User: The target is probable salivary secreted peptide isoform X1 from Copidosoma floridanum.

Target sequence: MYGWMKTLVQLSALLVAVDCGRMRTSFEVGHRHPAENLVEHAEEKGRGSPDYSLSFSRTYVGDNYQVITMVAVKDVIASGGGAYAAIVAGGPGQTYVTLTYTVLRHADFHYEVKVYGKPPAFHKIP

Starting binder: SEMIRQLQAEAAELAEKAIREFEALPPGSVPNAELIEGARILLESAQRLAQTPGIEERLLRQLREVMRRTRAYIARLKAQ

Here is the predicted structure of the unmutated complex.
């Protein structure tokens, strides 16, 4: 990969984070339901770059069937490790959710992601 | 927020790095069509960043210079 291509990818990823404007360390979106299922339980852990802030995306599809009711994103590093997350696509009402993560230079990150869903409703025919 | 200001500054640094990398390429090392497409992406990225609410004037001046250099670079490639 050419050097300028790598630099542009990094720039584009940071622009997503800047454009979000709603980057948070931890958050929940949607609502809990009594009949919900945990369809995705993921851990995102690692170290940031010494040279640049990192921004990357992860898509969580669960079982690719249930409709998402709630997404819980938790930064498990107690002192705030210099990492942030936001939803950029999907989420409640969809069968998937895409998160973008931003990790400042020299920061570590450790996120726990829980996605809850329910089977789609079936229409009754009179 | 402080996180957003840090990211804006880092993005401006990456934009400046990118135009330096384009300008440093040996002639003929990459097909002009690829360079033009990459430079247009850089130009659009710098424009979007410069339009960010609350961006510091210093960063805005830096981005305007990146945009000027990028437009000149594209023009040189199209003139070949």

All structures and binding outcomes here are computed predictions, not measurements.

How does Q6E alter the way the binder recognises the target?

Reply: Predicted recognition is about the same. Q6, on the binder's first helix, only grazes target L104, and glutamate does likewise, finding no partner for its charge. The starting binder remains the parent sequence, the one on which the next variant is built.

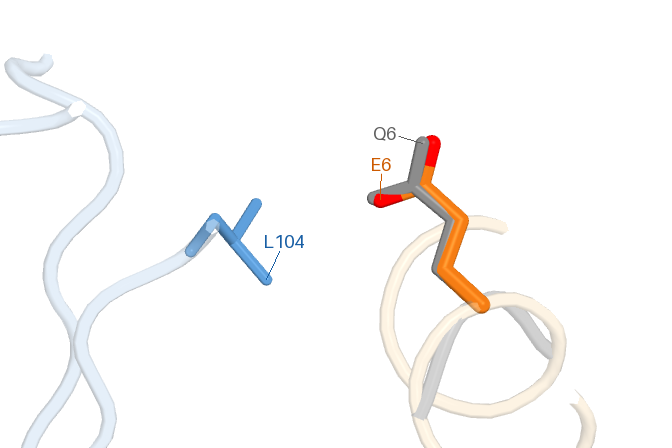
Q6E beside target L104, with the old side chain gray, the new one orange and the target's residue blue. In every panel, a dashed line is a polar contact in that particular model; a bond that most other predictions lack is treated as absent in the text.

User: Does L7V+E10S reduce the binder's affinity for the target?

Reply: No, predicted affinity increases. Both swaps shorten side chains on helix 1. Position 7 moves from target T102 to target L14. Serine at 10 gives up the salt bridge to target R105, but keeps hydrogen bonds to the backbone and side chain of target S53 and rests against Y52 and S53. Binder K17 gains a hydrogen bond to target T7, while binder Q8 leaves target V18.

Smaller residues may let the helix sit more comfortably, though neither swap can take the credit alone. This variant becomes the parent sequence.

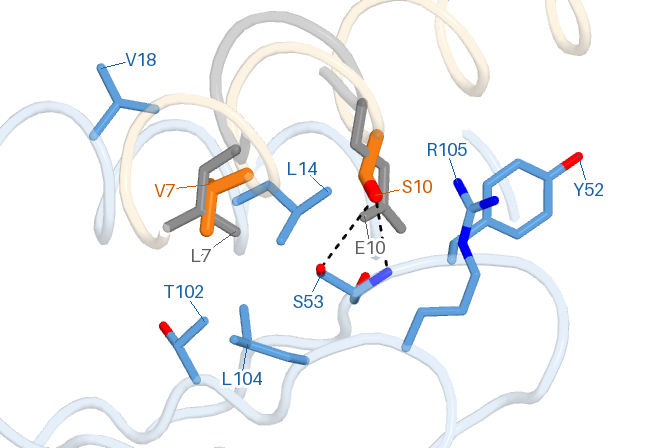
L7V+E10S among target L14, Y52, S53, T102 and R105.

User: Would Q6R disrupt binding to the target?

Reply: Yes, modelled binding is severely disrupted. Binder Q6 lies against target L104 in this parent, whereas arginine hydrogen-bonds to target Y84. Binder S10 also loses its hold on target Y52 and S53. A long, positive side chain may suit the neighbourhood of target R105 poorly and unsettle this stretch of helix. The swap is dropped.

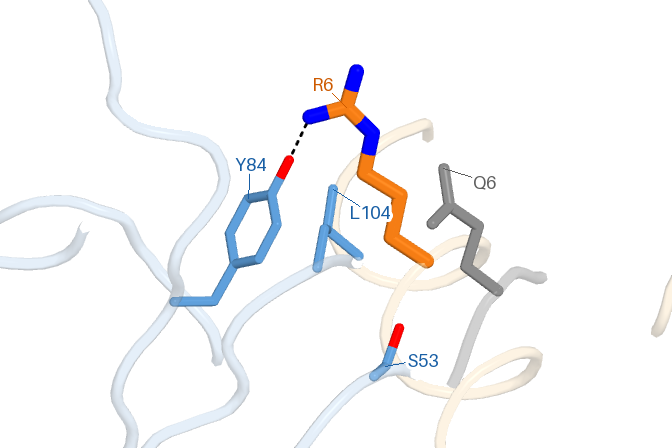
Q6R with target S53, Y84 and L104.

User: Is L25E likely to hurt the interaction with the target?

Reply: No, the predicted interaction stays about the same. L25, in the loop after the binder's first helix, hardly reaches target W4. Glutamate hydrogen-bonds to that tryptophan, and binder E21 picks up contact with target G3. The new bond may merely replace bonds to water. The parent sequence keeps L25.

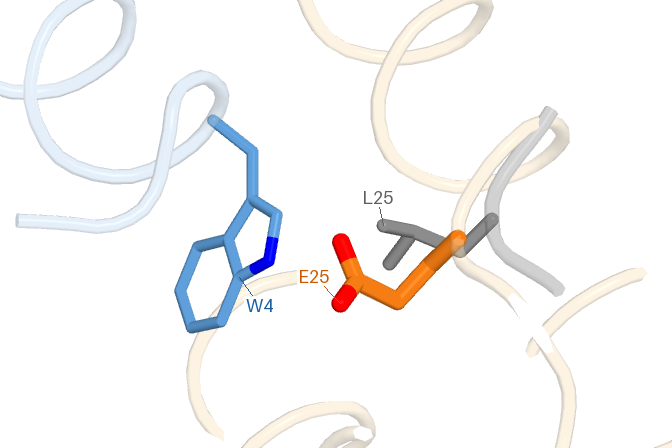
L25E next to target W4.

User: Is Q6E tolerated in the current parent sequence without loss of affinity?

Reply: Yes, and computed affinity even improves. Glutamate keeps the contact with target L104, adds a hydrogen bond to target S53, and lies along target R105 in a salt bridge.

The same swap makes little difference in the starting binder, where E10 already pairs with that arginine. Serine at 10 plausibly frees the site for binder E6. Q6E joins L7V+E10S in the parent sequence.

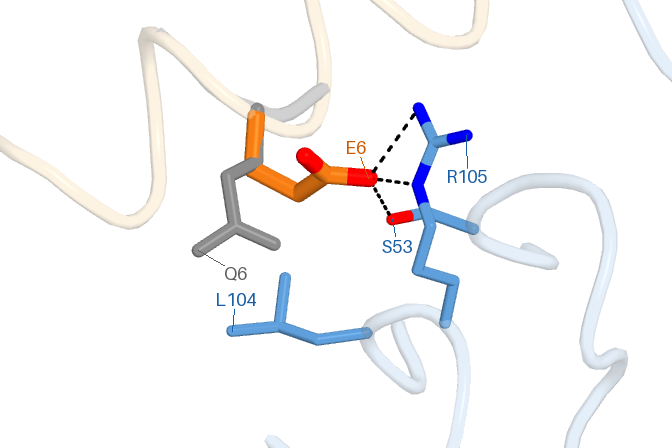
Q6E with target S53, L104 and R105.

User: Predict the direction in which V7T+A9S shifts affinity for the target.

Reply: Downward; affinity is expected to drop. Threonine at 7 keeps valine's contact with target L14 and, along with binder Q8, reaches target V18. Position 9 only brushes target R105 as either residue, but binder E6 stops packing against that arginine. A hydroxyl among nonpolar side chains may be costly, and both new residues are modest helix formers. Their effects cannot be separated, and neither is kept.

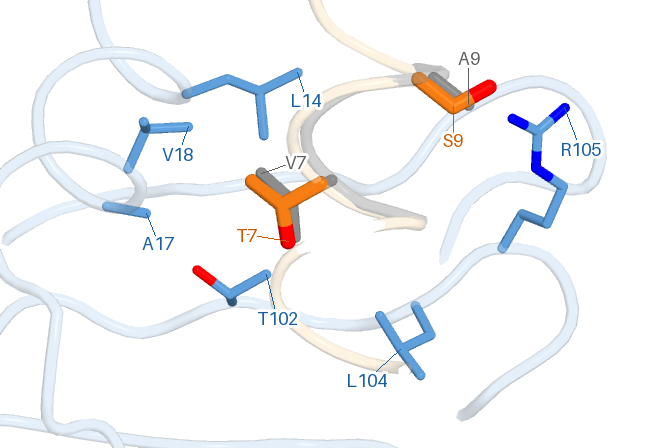
V7T+A9S near target L14, V18 and R105.

User: What does S10E do to recognition of the target?

Reply: Predicted recognition worsens sharply. The restored glutamate still hydrogen-bonds to target S53 and now touches target L14, but lacks serine's contacts with target Y52 and R105. Meanwhile binder E6 loses its hydrogen bond to S53 and its salt bridge to R105. Two glutamates one helical turn apart seem to compete for the same polar patch. S10 stays.

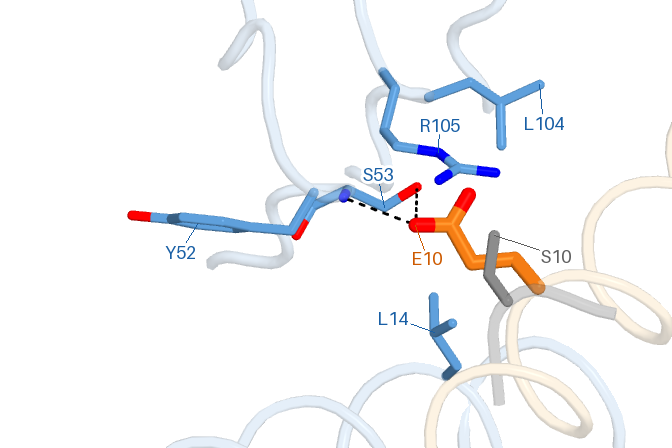
S10E among target L14, Y52, S53 and R105.

User: Does S45L reduce the binder's affinity?

Reply: No, predicted affinity seems steady. S45, on the binder's second helix, touches target L11, and leucine extends this to target S12 and L15. A nonpolar side chain matches that leucine-rich face of the target helix, so the contacts do not explain the lack of gain. The parent sequence is unchanged.

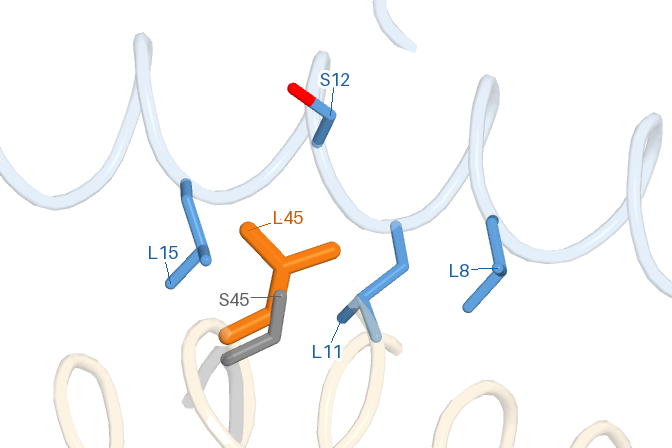
S45L facing target L8, L11, S12 and L15.

User: Would S10Q+E21Q+F22M+L25E disrupt binding?

Reply: Yes, modelled binding is much weaker, and the binder shifts on the target. Glutamine at 10 only skims target L14, abandoning serine's bonds to target S53 and R105, and binder E6 loses its bonds to both as well.

Binder Q21 and M22 preserve their predecessors' contacts around target W4, T7 and L8. Binder E25 bonds to and rests on W4, and binder V7 reaches target V18. The damage centres on position 10, although S10Q is not isolated here. None of these swaps is kept.

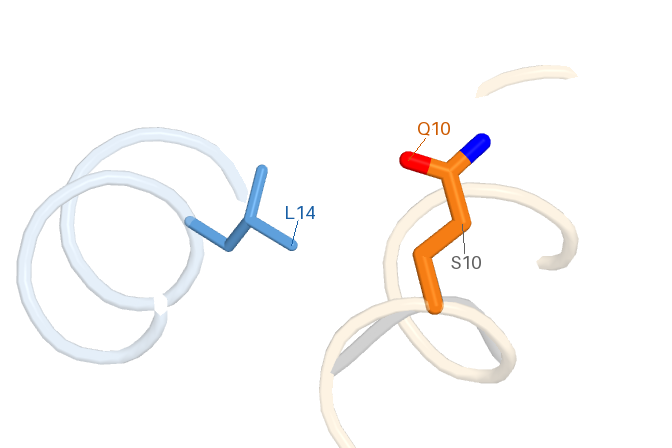
S10Q near target L14, with the old binder laid onto the new pose.

User: Is V7L+A9K+S10E+L25E likely to hurt the interaction?

Reply: Yes, it is predicted to hurt it badly. Leucine at 7 trades target L14 for A17, T102 and L104. Lysine at 9 finds no lasting partner, and binder E25 again bonds to target W4.

Binder E10 engages target S53 and forms a salt bridge with R105, but binder E6 loses its S53 bond and its packing against R105. Binder K17 also loses its hydrogen bond to target T7. This fits competition between the glutamates, though the other swaps may contribute. The parent sequence stands.

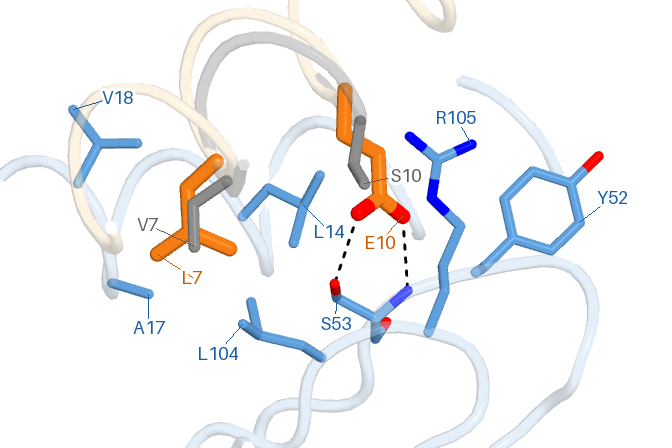
V7L+S10E with target L14, A17, S53, L104 and R105.

User: Is E6L+E13R tolerated without loss of affinity?

Reply: No, predicted affinity falls steeply, and the binder cannot be placed reliably. In the parent sequence, E6 and E13 on helix 1 both form salt bridges with target R105. Leucine removes one negative charge and arginine reverses the other, which probably turns attraction into repulsion, though the new contacts are unknown. Both glutamates stay.

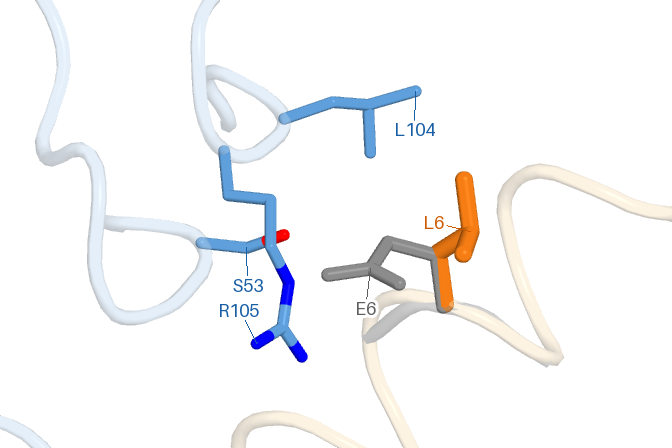
E6L by target S53, L104 and R105, with the variant laid onto the earlier design's pose.

User: Which way does S10E+R58E shift affinity?

Reply: Downward; computed affinity drops a long way. Position 58, on the binder's third helix, has no stable contact with the target in either form. Binder E10 keeps serine's bonds to target S53 and forms a salt bridge with R105, while binder E6 loses its links to both. S10E alone is similarly damaging, so there is no need to invoke R58E. The variant is set aside.

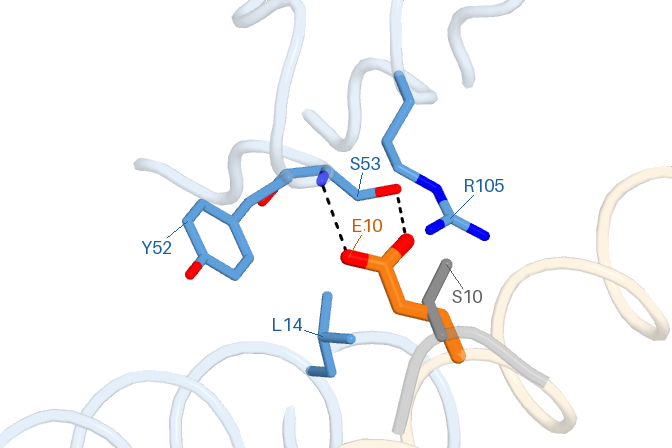
S10E with target L14, Y52, S53 and R105.

User: How does M3P+L14F+E34M+S45L alter recognition of the target?

Reply: Recognition is predicted to improve. Proline at 3, near the start of helix 1 where its ring is more easily accommodated, keeps target Y84 and exchanges M23 for L104. Phenylalanine at 14 retains leucine's contacts with target T7, Q10, L11, L14 and Y52, and its larger ring also reaches L54.

On helix 2, binder E34 scarcely meets target Y2 and W4, whereas methionine nestles against both and M5. Binder L45 again spans target L11, S12 and L15. Elsewhere, binder I4 and Q8 gain target V18, and E6 bonds to the backbone of target R105. Binder V7 leaves target L14, and S10 loses target Y52 and its bond to the S53 side chain.

Broader nonpolar coverage is a plausible cause. S45L alone is about neutral, so the gain probably involves the other swaps. All four enter the parent sequence.

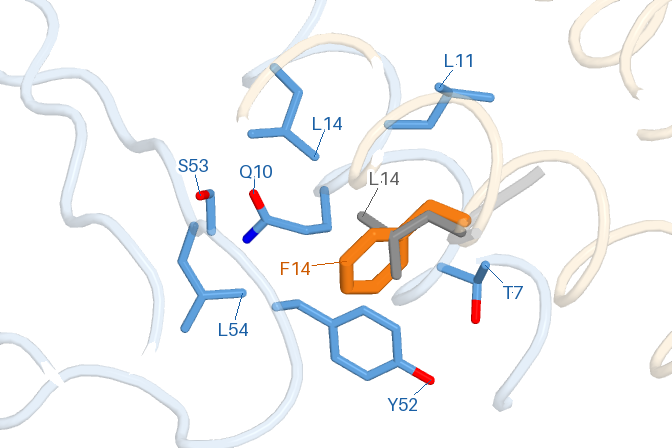
Binder swap L14F among target T7, Q10, L11, L14, Y52 and L54.

User: Does S10E reduce affinity in this new parent sequence?

Reply: Yes, predicted affinity decreases greatly. Glutamate keeps the backbone bond to target S53, adds one to its side chain and touches target L14. However, binder E6 loses its own S53 bond, and both P3 and E6 come away from target L104. That lost E6 hydrogen bond recurs whenever the two glutamates are combined in place of the E6 and S10 pair. Serine is retained.

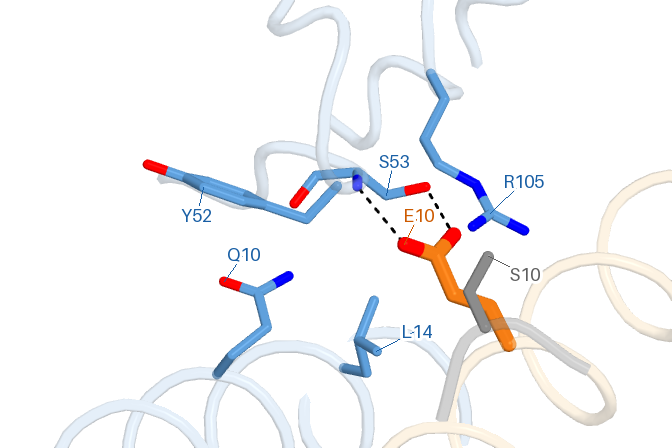
S10E beside target Q10, L14, Y52, S53 and R105.

User: Would Q8K+S29P+M34L+I41L disrupt binding?

Reply: Yes, modelled binding is heavily disrupted, with no dependable arrangement of the complex. In the parent sequence, Q8 meets target V18, loop residue S29 grazes target Y2, M34 covers target Y2, W4 and M5, and I41 touches target L8. Proline might reshape the loop, or the leucines might fit less well on helix 2, but no contacts are available to settle it. The swaps are discarded.

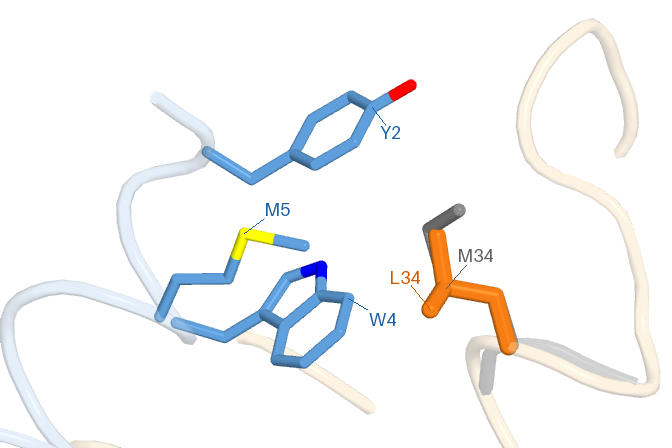
M34L near target Y2, W4 and M5, with the variant laid onto the earlier design's pose.

User: Is V7T+K17R+A18V+V30L likely to harm the interaction?

Reply: Yes, the expected harm is large, and no trustworthy pose emerges. In the parent sequence, V7 touches target M23, K17 and A18 sit against target T7, and loop residue V30 meets target Y2. Three swaps add bulk at existing contacts and threonine adds polarity, so crowding or a chemical mismatch is possible. No single swap can be blamed, and none is kept.

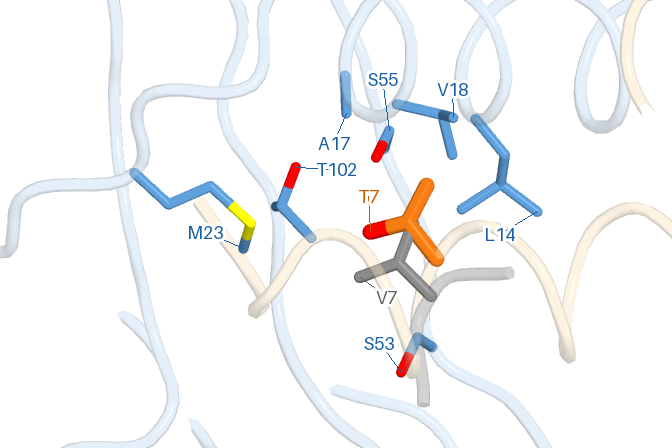
V7T near target L14, V18 and M23, with the variant laid onto the earlier design's pose.

User: Is I4Y+E6R+A15L+V30T tolerated without loss of affinity?

Reply: No, much of the predicted affinity is lost, and the binder's placement is uncertain. Arginine at 6 replaces the acid that holds target S53 and R105, echoing the poor result of Q6R. Tyrosine enlarges a residue lying against target V18 and M23, leucine adds bulk near target L11, and threonine brings a hydroxyl toward target Y2. Charge reversal is a reasonable suspect, but is not isolated. The parent sequence stays.

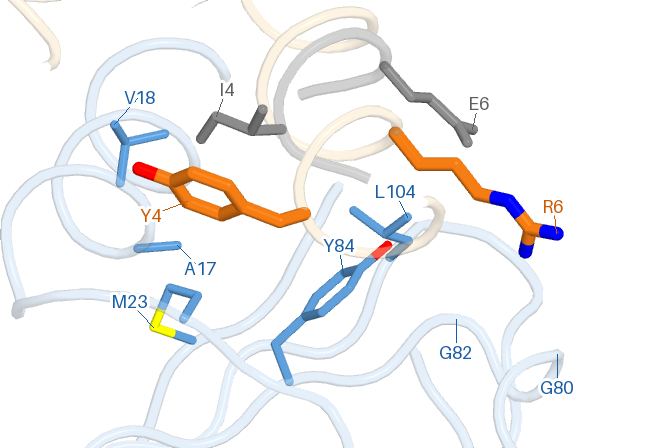
I4Y+E6R with target V18, M23, Y84 and L104.

User: Which design is best overall, and what does this target want from a binder?

Reply: The best carries M3P+Q6E+L7V+E10S+L14F+E34M+S45L. It is predicted to bind far better than the starting binder, with a confidently modelled interface.

Final sequence: SEPIREVQASAAEFAEKAIREFEALPPGSVPNAMLIEGARILLELAQRLAQTPGIEERLLRQLREVMRRTRAYIARLKAQ

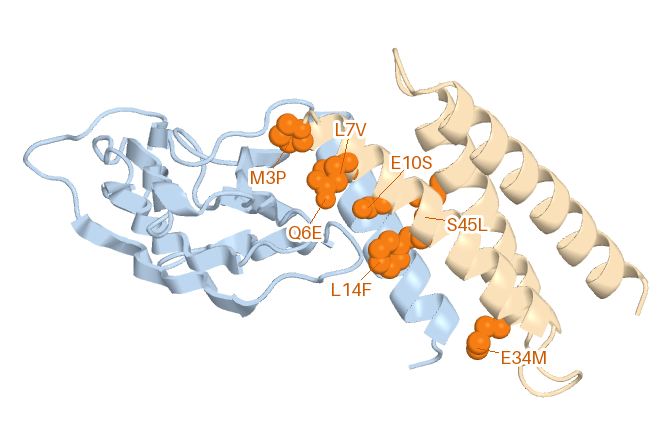
The whole final complex, with the target pale blue, the binder pale orange and side chains that differ from the start as orange spheres.

The predictions favor a broad nonpolar face along the target's N-terminal helix. Binder F14 bridges that helix and target Y52 and L54, while binder F22, M34 and L35 gather around target W4. Binder I41, L42, L45 and L49 follow the target's leucines, and P3, I4 and V7 cover target V18, M23, Y84 and L104. Binder E21 and R48 add polar links to target T7 and D19. Support for these residues comes mostly from contacts and grouped swaps.

The clearest preference lies at target S53 and R105, where the predictions favor glutamate at binder position 6 together with a small serine at 10, and E13 supplies a further salt bridge. They disfavor glutamate at 10 and arginine at 6. More tentatively, they argue against glutamine at 10, a positive charge at 13, threonine at 7 and extra bulk against target T7.